Q: The target is the tail terminator from Bifidobacterium.

Target sequence: MALTLKGSWPAPLPIVIRWLADHDMKVLTEVPENLSDSLPVVVVSLAPGGSLDVGTYTSAPSLDVDVFAADHDSLDDLTCRLTAALSTLQGAGNQYGYVDSSTLTSFSEIADDDPTVLRCTATVTLSLRPQNINI

Starting minibinder: PEVELSEKLVKKVRKFAKKHGLNVSAGLVENKKDPDEGVVRFDFMEDGKSEYVLFDPEKKEIPEYHGPKELLEELKPVLLN

Folding the sequences together gives this model.
């Protein structure tokens, strides 16, 4: 039987959200109104700008990762756990799609509007595997 | 874009994968510089290991391969003949 293929790439946000949730992290896609009641939390969103594409046939979206915490111990704990979890997102995935590799930048601390909240940010770039069909 | 793989090609690839004890899946990868152009990605998998090949059925070419060199030499006639 002949096989018809349609091009599609999985959405990167659901992949990462589920991956981090499976690694016991509180993950949201936007900053909640009562942020101080939600700490510590990771917020993941699509990064502006283009992907770093090293091949003609790749999809390499970038995501912004923000970590919010009430103190440096919590901030350091969550960023270390986040780094470890994303370091294993290579040749792996979940029900939302698979990732050939991931690359995380160093975290940079940035000021939050609420001075009682610590915040740092990094960017993760994924190399996605296309949607596929077992044959 | 869409690409149709002939029954003959699908059977040959499936037979190759079975010979090597691999599962195989196929997907379409679009050319980022020309979205109307695409190539087929075959993933050959065994217990979490995955090797892949990109195959252009129109040009009869293999633009990219990630796997053992010896396996590629056996795969070439499957895809290109």
């Amino acid at each position: 039987m002949a096989l018809t293929l349609k091009g599609s790439w999985p959405a990167p946000l659901p992949i990462v959200i589920r991956w981090l949730a499976d690694h016991d992290m509180k993950v949201l896609t936007e900053v909640p109104e009562n942020l101080s009641d939600s700490l510590p939390v990771v917020v993941v969103s699509l990064a502006p700008g283009g992907s770093l594409d090293v091949g003609t046939y790749t999809s390499a979206p970038s995501l912004d990762v923000d970590v919010f915490a009430a103190d440096h111990d919590s901030l350091d704990d969550l960023t270390c756990r986040l780094t470890a979890a994303l370091s294993t997102l290579q040749g792996a995935g979940n029900q939302y799609g698979y990732v050939d590799s991931s690359t995380l930048t160093s975290f940079s601390e940035i000021a939050d509007d609420d001075p009682t909240v610590l915040r740092c940010t990094a960017t993760v770039t994924l190399s996605l595997r296309p949607q596929n069909i077992n044959i | 874009p869409e690409v149709e793989l002939s029954e003959k090609l699908v059977k040959k690839v499936r037979k190759f994968a079975k010979k090597h004890g691999l599962n195989v899946s196929a997907g379409l990868v679009e050319n980022k510089k020309d979205p109307d152009e695409g190539v087929v990605r075959f993933d050959f998998m065994e217990d979490g290991k995955s090797e892949y090949v990109l195959f252009d059925p129109e040009k009869k070419e293999i633009p990219e391969y990630h796997g053992p060199k010896e396996l590629l030499e056996e795969l070439k006639p499957v895809l290109l003949n």

A: The structures and effects on binding discussed here are a model's predictions, plausible but unmeasured.

Q: The first round is P1N/L28Y. Binder P1 grazes target L5, K6 and G7, and binder L28 rests against the same stretch. What happens?

A: The pair is predicted to improve binding and enters the working design. N1 makes a backbone hydrogen bond with target G7, perhaps extending the strand pairing, while Y28 keeps the leucine's partners. Binder E2 loses its salt bridge to target K6. Neither swap can be credited alone.

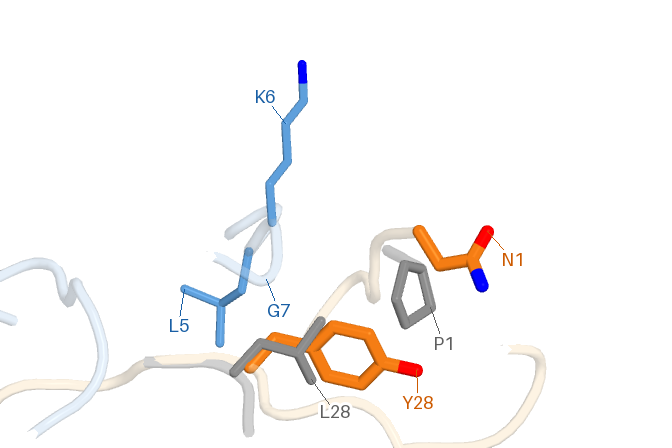
P1N/L28Y beside target L5, K6 and G7, with old side chains gray, new ones orange and target residues blue. Only one of the repeated predictions is pictured each time, with dashes for its possible hydrogen bonds; the discussion ignores those that don't recur across predictions.

Q: What about E4I/E7N/K49S? E4 lies against target A2, E7 hydrogen-bonds to the backbone of target M1, and K49 has no steady partner.

A: These are predicted to impair binding severely. The model cannot place the binder reliably, so a lost bond to M1 is only a possible cause.

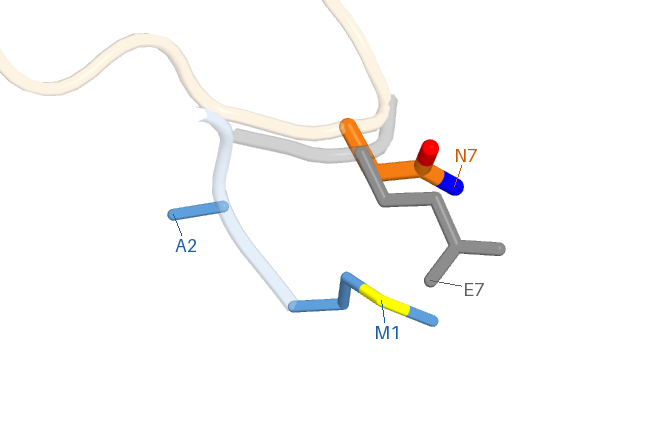
E7N near target M1 and A2.

Q: In S25F/E30G, S25 hydrogen-bonds to target N132, and E30 skims target T56 and Y57. How does that fare?

A: Predicted binding is greatly impaired, with no dependable bound arrangement. Phenylalanine cannot make serine's hydrogen bond, and glycine may loosen the binder's strand.

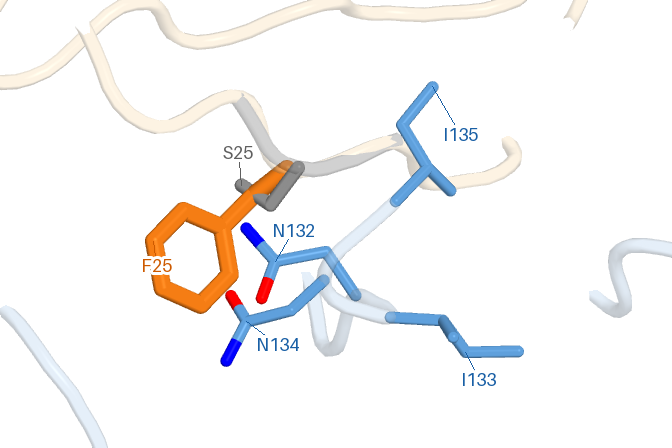
S25F, overlaid on the earlier pose, by target N132 to I135.

Q: And V3I/K32W/G48A? V3 pairs with target L5, K32 bonds to the target backbone at G55, T56 and T58, and G48 brushes target G91.

A: This set is predicted to impair binding. I3 and A48 keep the old contacts. W32 leans on target D53 and T56 but lets go of T58, possibly because it lacks lysine's flexible, charged tip.

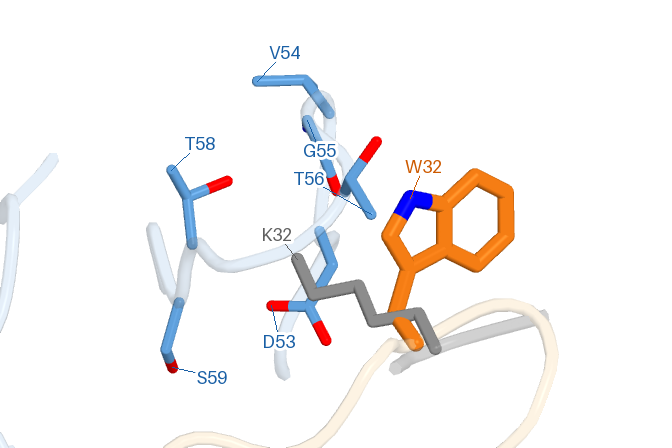
K32W against target D53 to T56 and T58.

Q: Next is E7N/S25N/S50R. These binder residues hydrogen-bond to target M1, N132 and R129, respectively.

A: The model predicts sharply impaired binding and settles on no clear complex. Disturbing several polar contacts together may be responsible.

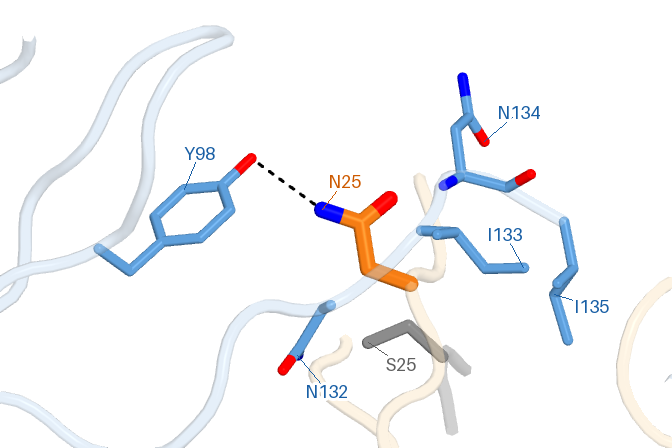
S25N near target Y98 and N132 to I135.

Q: What of N1Q/Y28D? N1 has its backbone bond to target G7, and Y28 covers target L5, K6 and G7.

A: Binding is expected to be badly impaired. The placement is uncertain, but a short, charged aspartate probably suits this surface less than leucine or tyrosine does.

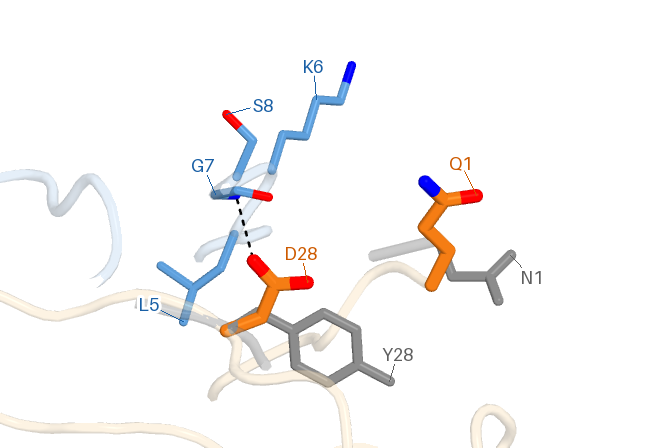
N1Q/Y28D alongside target L5 to S8.

Q: E2V/Y28F changes that same tyrosine, along with E2, which sits against target T4 and K6. The result?

A: It is predicted to impair binding. V2 loses target T4, F28 loses target K6, and binder N1 no longer bonds to target G7. The end of the strand pairing may be fraying, through either swap.

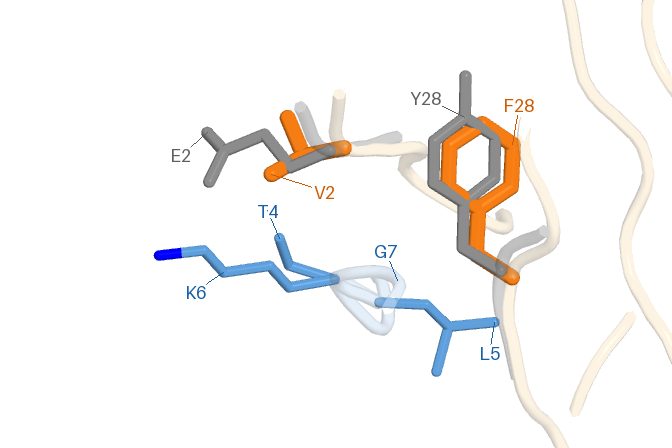
E2V/Y28F with target T4 to G7.

Q: How about K32D/R41I? K32 holds the target loop around T56, while R41 forms a salt bridge with target D100 and lies along R129 and P130.

A: A large impairment of binding is predicted, without a trustworthy structure. Isoleucine cannot keep the salt bridge, and aspartate may be repelled by target D53.

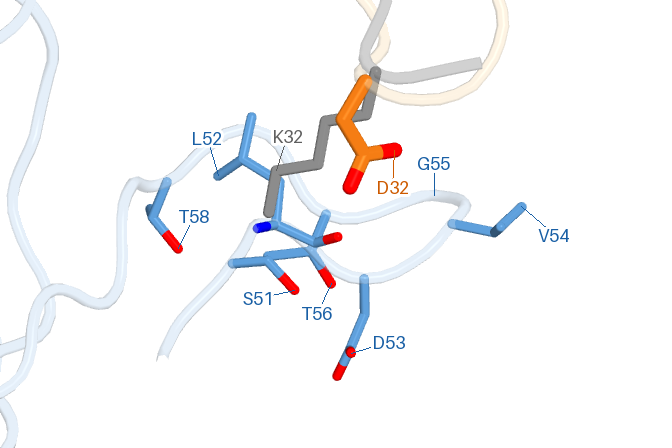
K32D by target S51 to T56 and T58.

Q: Then E4K/E7D/N31R. E4 touches target A2, E7 bonds to target M1, and N31 nestles against target T56 and Y57.

A: Together they are predicted to impair binding. K4 only grazes the target, D7 touches M1 without the hydrogen bond, and R31 retains just Y57. Binder K32 also loses its bonds to target G55 and T56, so the bulkier neighbor may displace it.

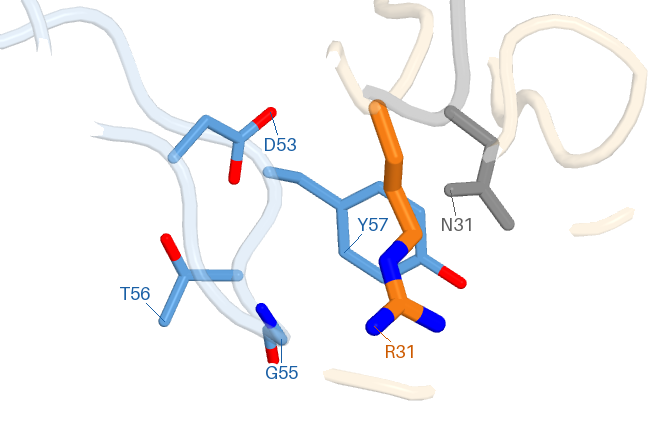
N31R near target D53, G55, T56 and Y57.

Q: What does L5F/R14E do? Binder L5 pairs with the backbone of target L3 and touches target L5, while R14 hydrogen-bonds to the backbone of target I135.

A: It strongly impairs predicted binding, leaving no reliable contacts to inspect. The ring might crowd the paired strands, though this round cannot separate the swaps.

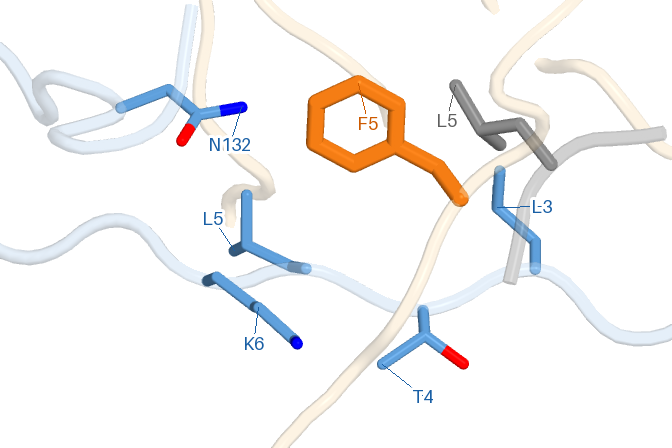
Binder L5F amid target L3 to K6 and N132.

Q: In P68D/L72F, neither binder residue has a lasting contact with the target. Does anything change?

A: Binding is predicted to improve, and both swaps join the working design. The new residues also stay off the target, so contacts don't explain the gain. An effect on the binder's own loop and helix is conceivable.

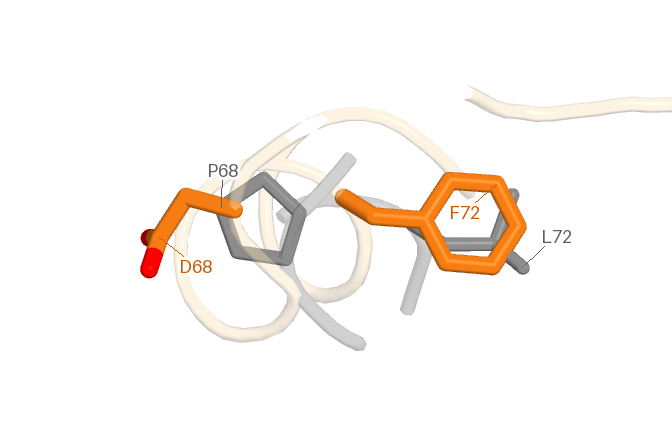
P68D/L72F, with no target residue near enough to draw.

Q: And E2R/E4R, where E2 meets target T4 and K6, and E4 meets target A2?

A: Predicted binding is essentially unchanged, so the working design keeps its glutamates. R2 holds the same partners despite the like charge of K6, and R4 makes only glancing contact. Negative charge seems dispensable here.

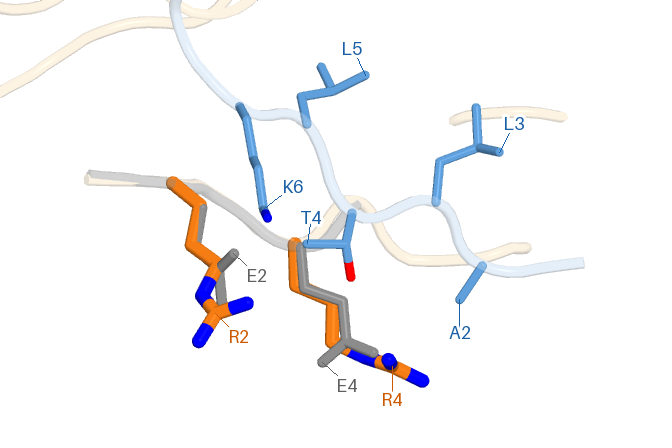
E2R/E4R across from target A2 to K6.

Q: Next comes V3I/E7V/V13I. V3 pairs with target L5, E7 bonds to target M1, and V13 just reaches target I135.

A: The prediction is impaired binding. Both isoleucines preserve the old contacts, but V7 touches M1 without a hydrogen bond. That loss is a plausible cause, though not an isolated one.

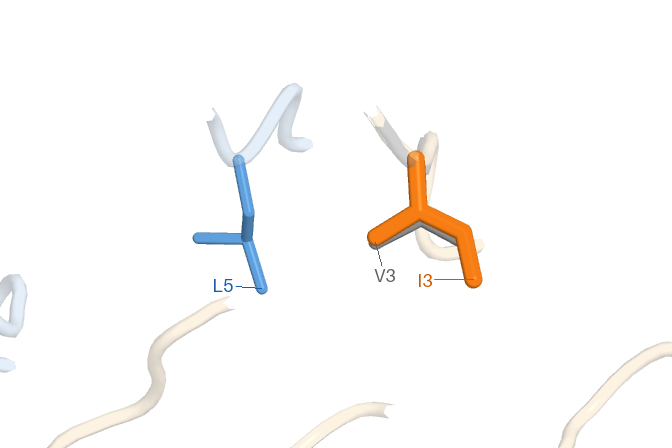
V3I beside target L5.

Q: What about L5I/K32Y/R41H? Binder L5 contacts target L3 and L5. K32 grips the target loop, now with a salt bridge to D53, and R41 bridges to target D100.

A: These swaps are predicted to impair binding heavily, and no credible complex emerges. Tyrosine and a mostly neutral histidine would probably forfeit both salt bridges.

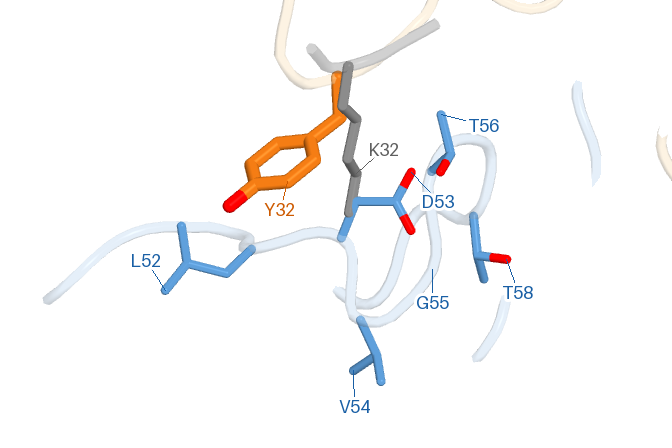
K32Y by target L52 to T56 and T58.

Q: In R14E/E46K/Y52W, R14 bonds to target I135, E46 has no regular partner, and Y52 lightly touches target D100. What follows?

A: The combination is predicted to improve binding and is carried forward. E14 still rests on I135 without the hydrogen bond, and K46 stays clear. W52 presses against D100, binder M45 meets target Y98, and binder G27 and D43 bond to target N132. This broader contact may outweigh the lost bond. It also makes L5F the likelier problem in the earlier pairing with R14E.

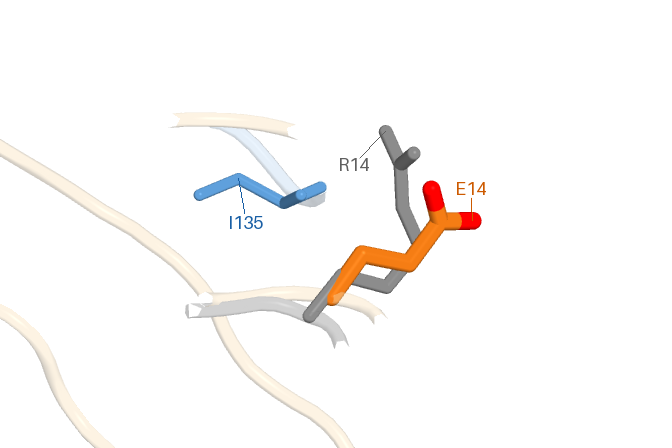
R14E next to target I135.

Q: How does N31I/R41K fare? N31 lies against target T56 and Y57, and R41 spans target D100, R129 and P130.

A: Modelled binding is severely impaired, with the binder's position unresolved. Lysine keeps the charge, so arginine's reach and flat head may matter, or isoleucine may fit the binder's loop poorly.

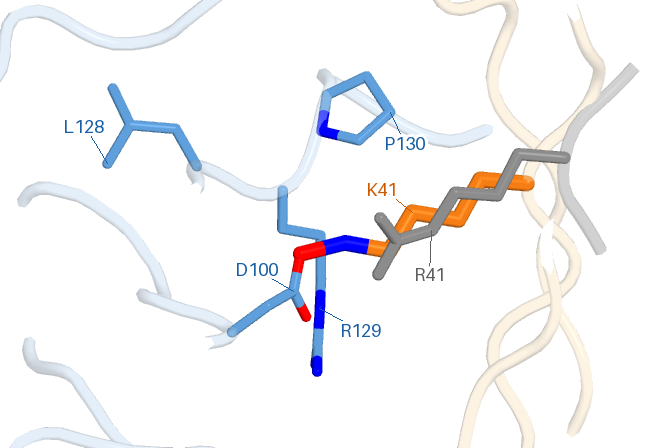
R41K with target D100 and L128 to P130.

Q: And S25G/V39I/D43N? S25 and D43 hydrogen-bond to target N132, D43 forms a salt bridge with target R129, and V39 touches target Y57.

A: They are predicted to impair binding greatly. There is no firm structure to read, but removing serine's hydroxyl and aspartate's charge could undo the polar network around N132 and R129.

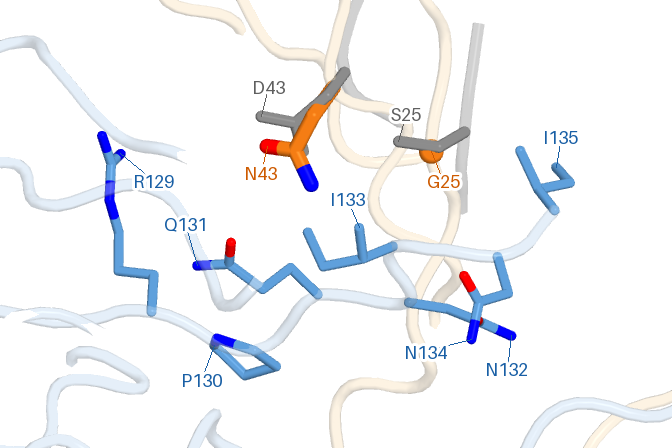
S25G/D43N along target R129 to I135.

Q: Which design comes out best overall?

A: The one carrying P1N/R14E/L28Y/E46K/Y52W/P68D/L72F. Its predicted binding is far better than the start's, and its interface is modelled with confidence.

Its sequence: NEVELSEKLVKKVEKFAKKHGLNVSAGYVENKKDPDEGVVRFDFMKDGKSEWVLFDPEKKEIPEYHGDKELFEELKPVLLN

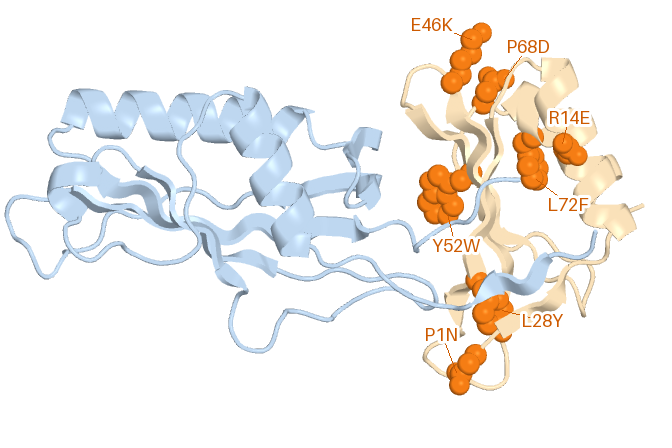
The whole final complex, with the target pale blue, the binder pale orange and side chains changed from the start as orange spheres.

Q: What does this target want from a binder?

A: The predictions favor backbone pairing with both ends of the target chain: binder positions 1, 3 and 5 with target G7, L5 and L3, and binder 24 and 26 with target I135 and I133. Along the first stretch they favor valine at binder position 3, leucine at 5 and tyrosine at 28, plus a glutamate at 7 that reaches target M1. Binder V29, V39 and L54 supply nonpolar contact around target Y57.

The favored polar groups are binder N31 and K32 at the target's T56 loop, R41 at target D100 with W52 alongside, and S25 and D43 around target N132 and R129. Binder positions 2, 4 and 14 appear to tolerate charge reversal.

The predictions argue against replacing binder L5, shortening E7, putting an acid at 28, changing S25 or N31, or removing the charges at 32, 41 and 43. Every swap comes with others, so each single-position preference remains an inference.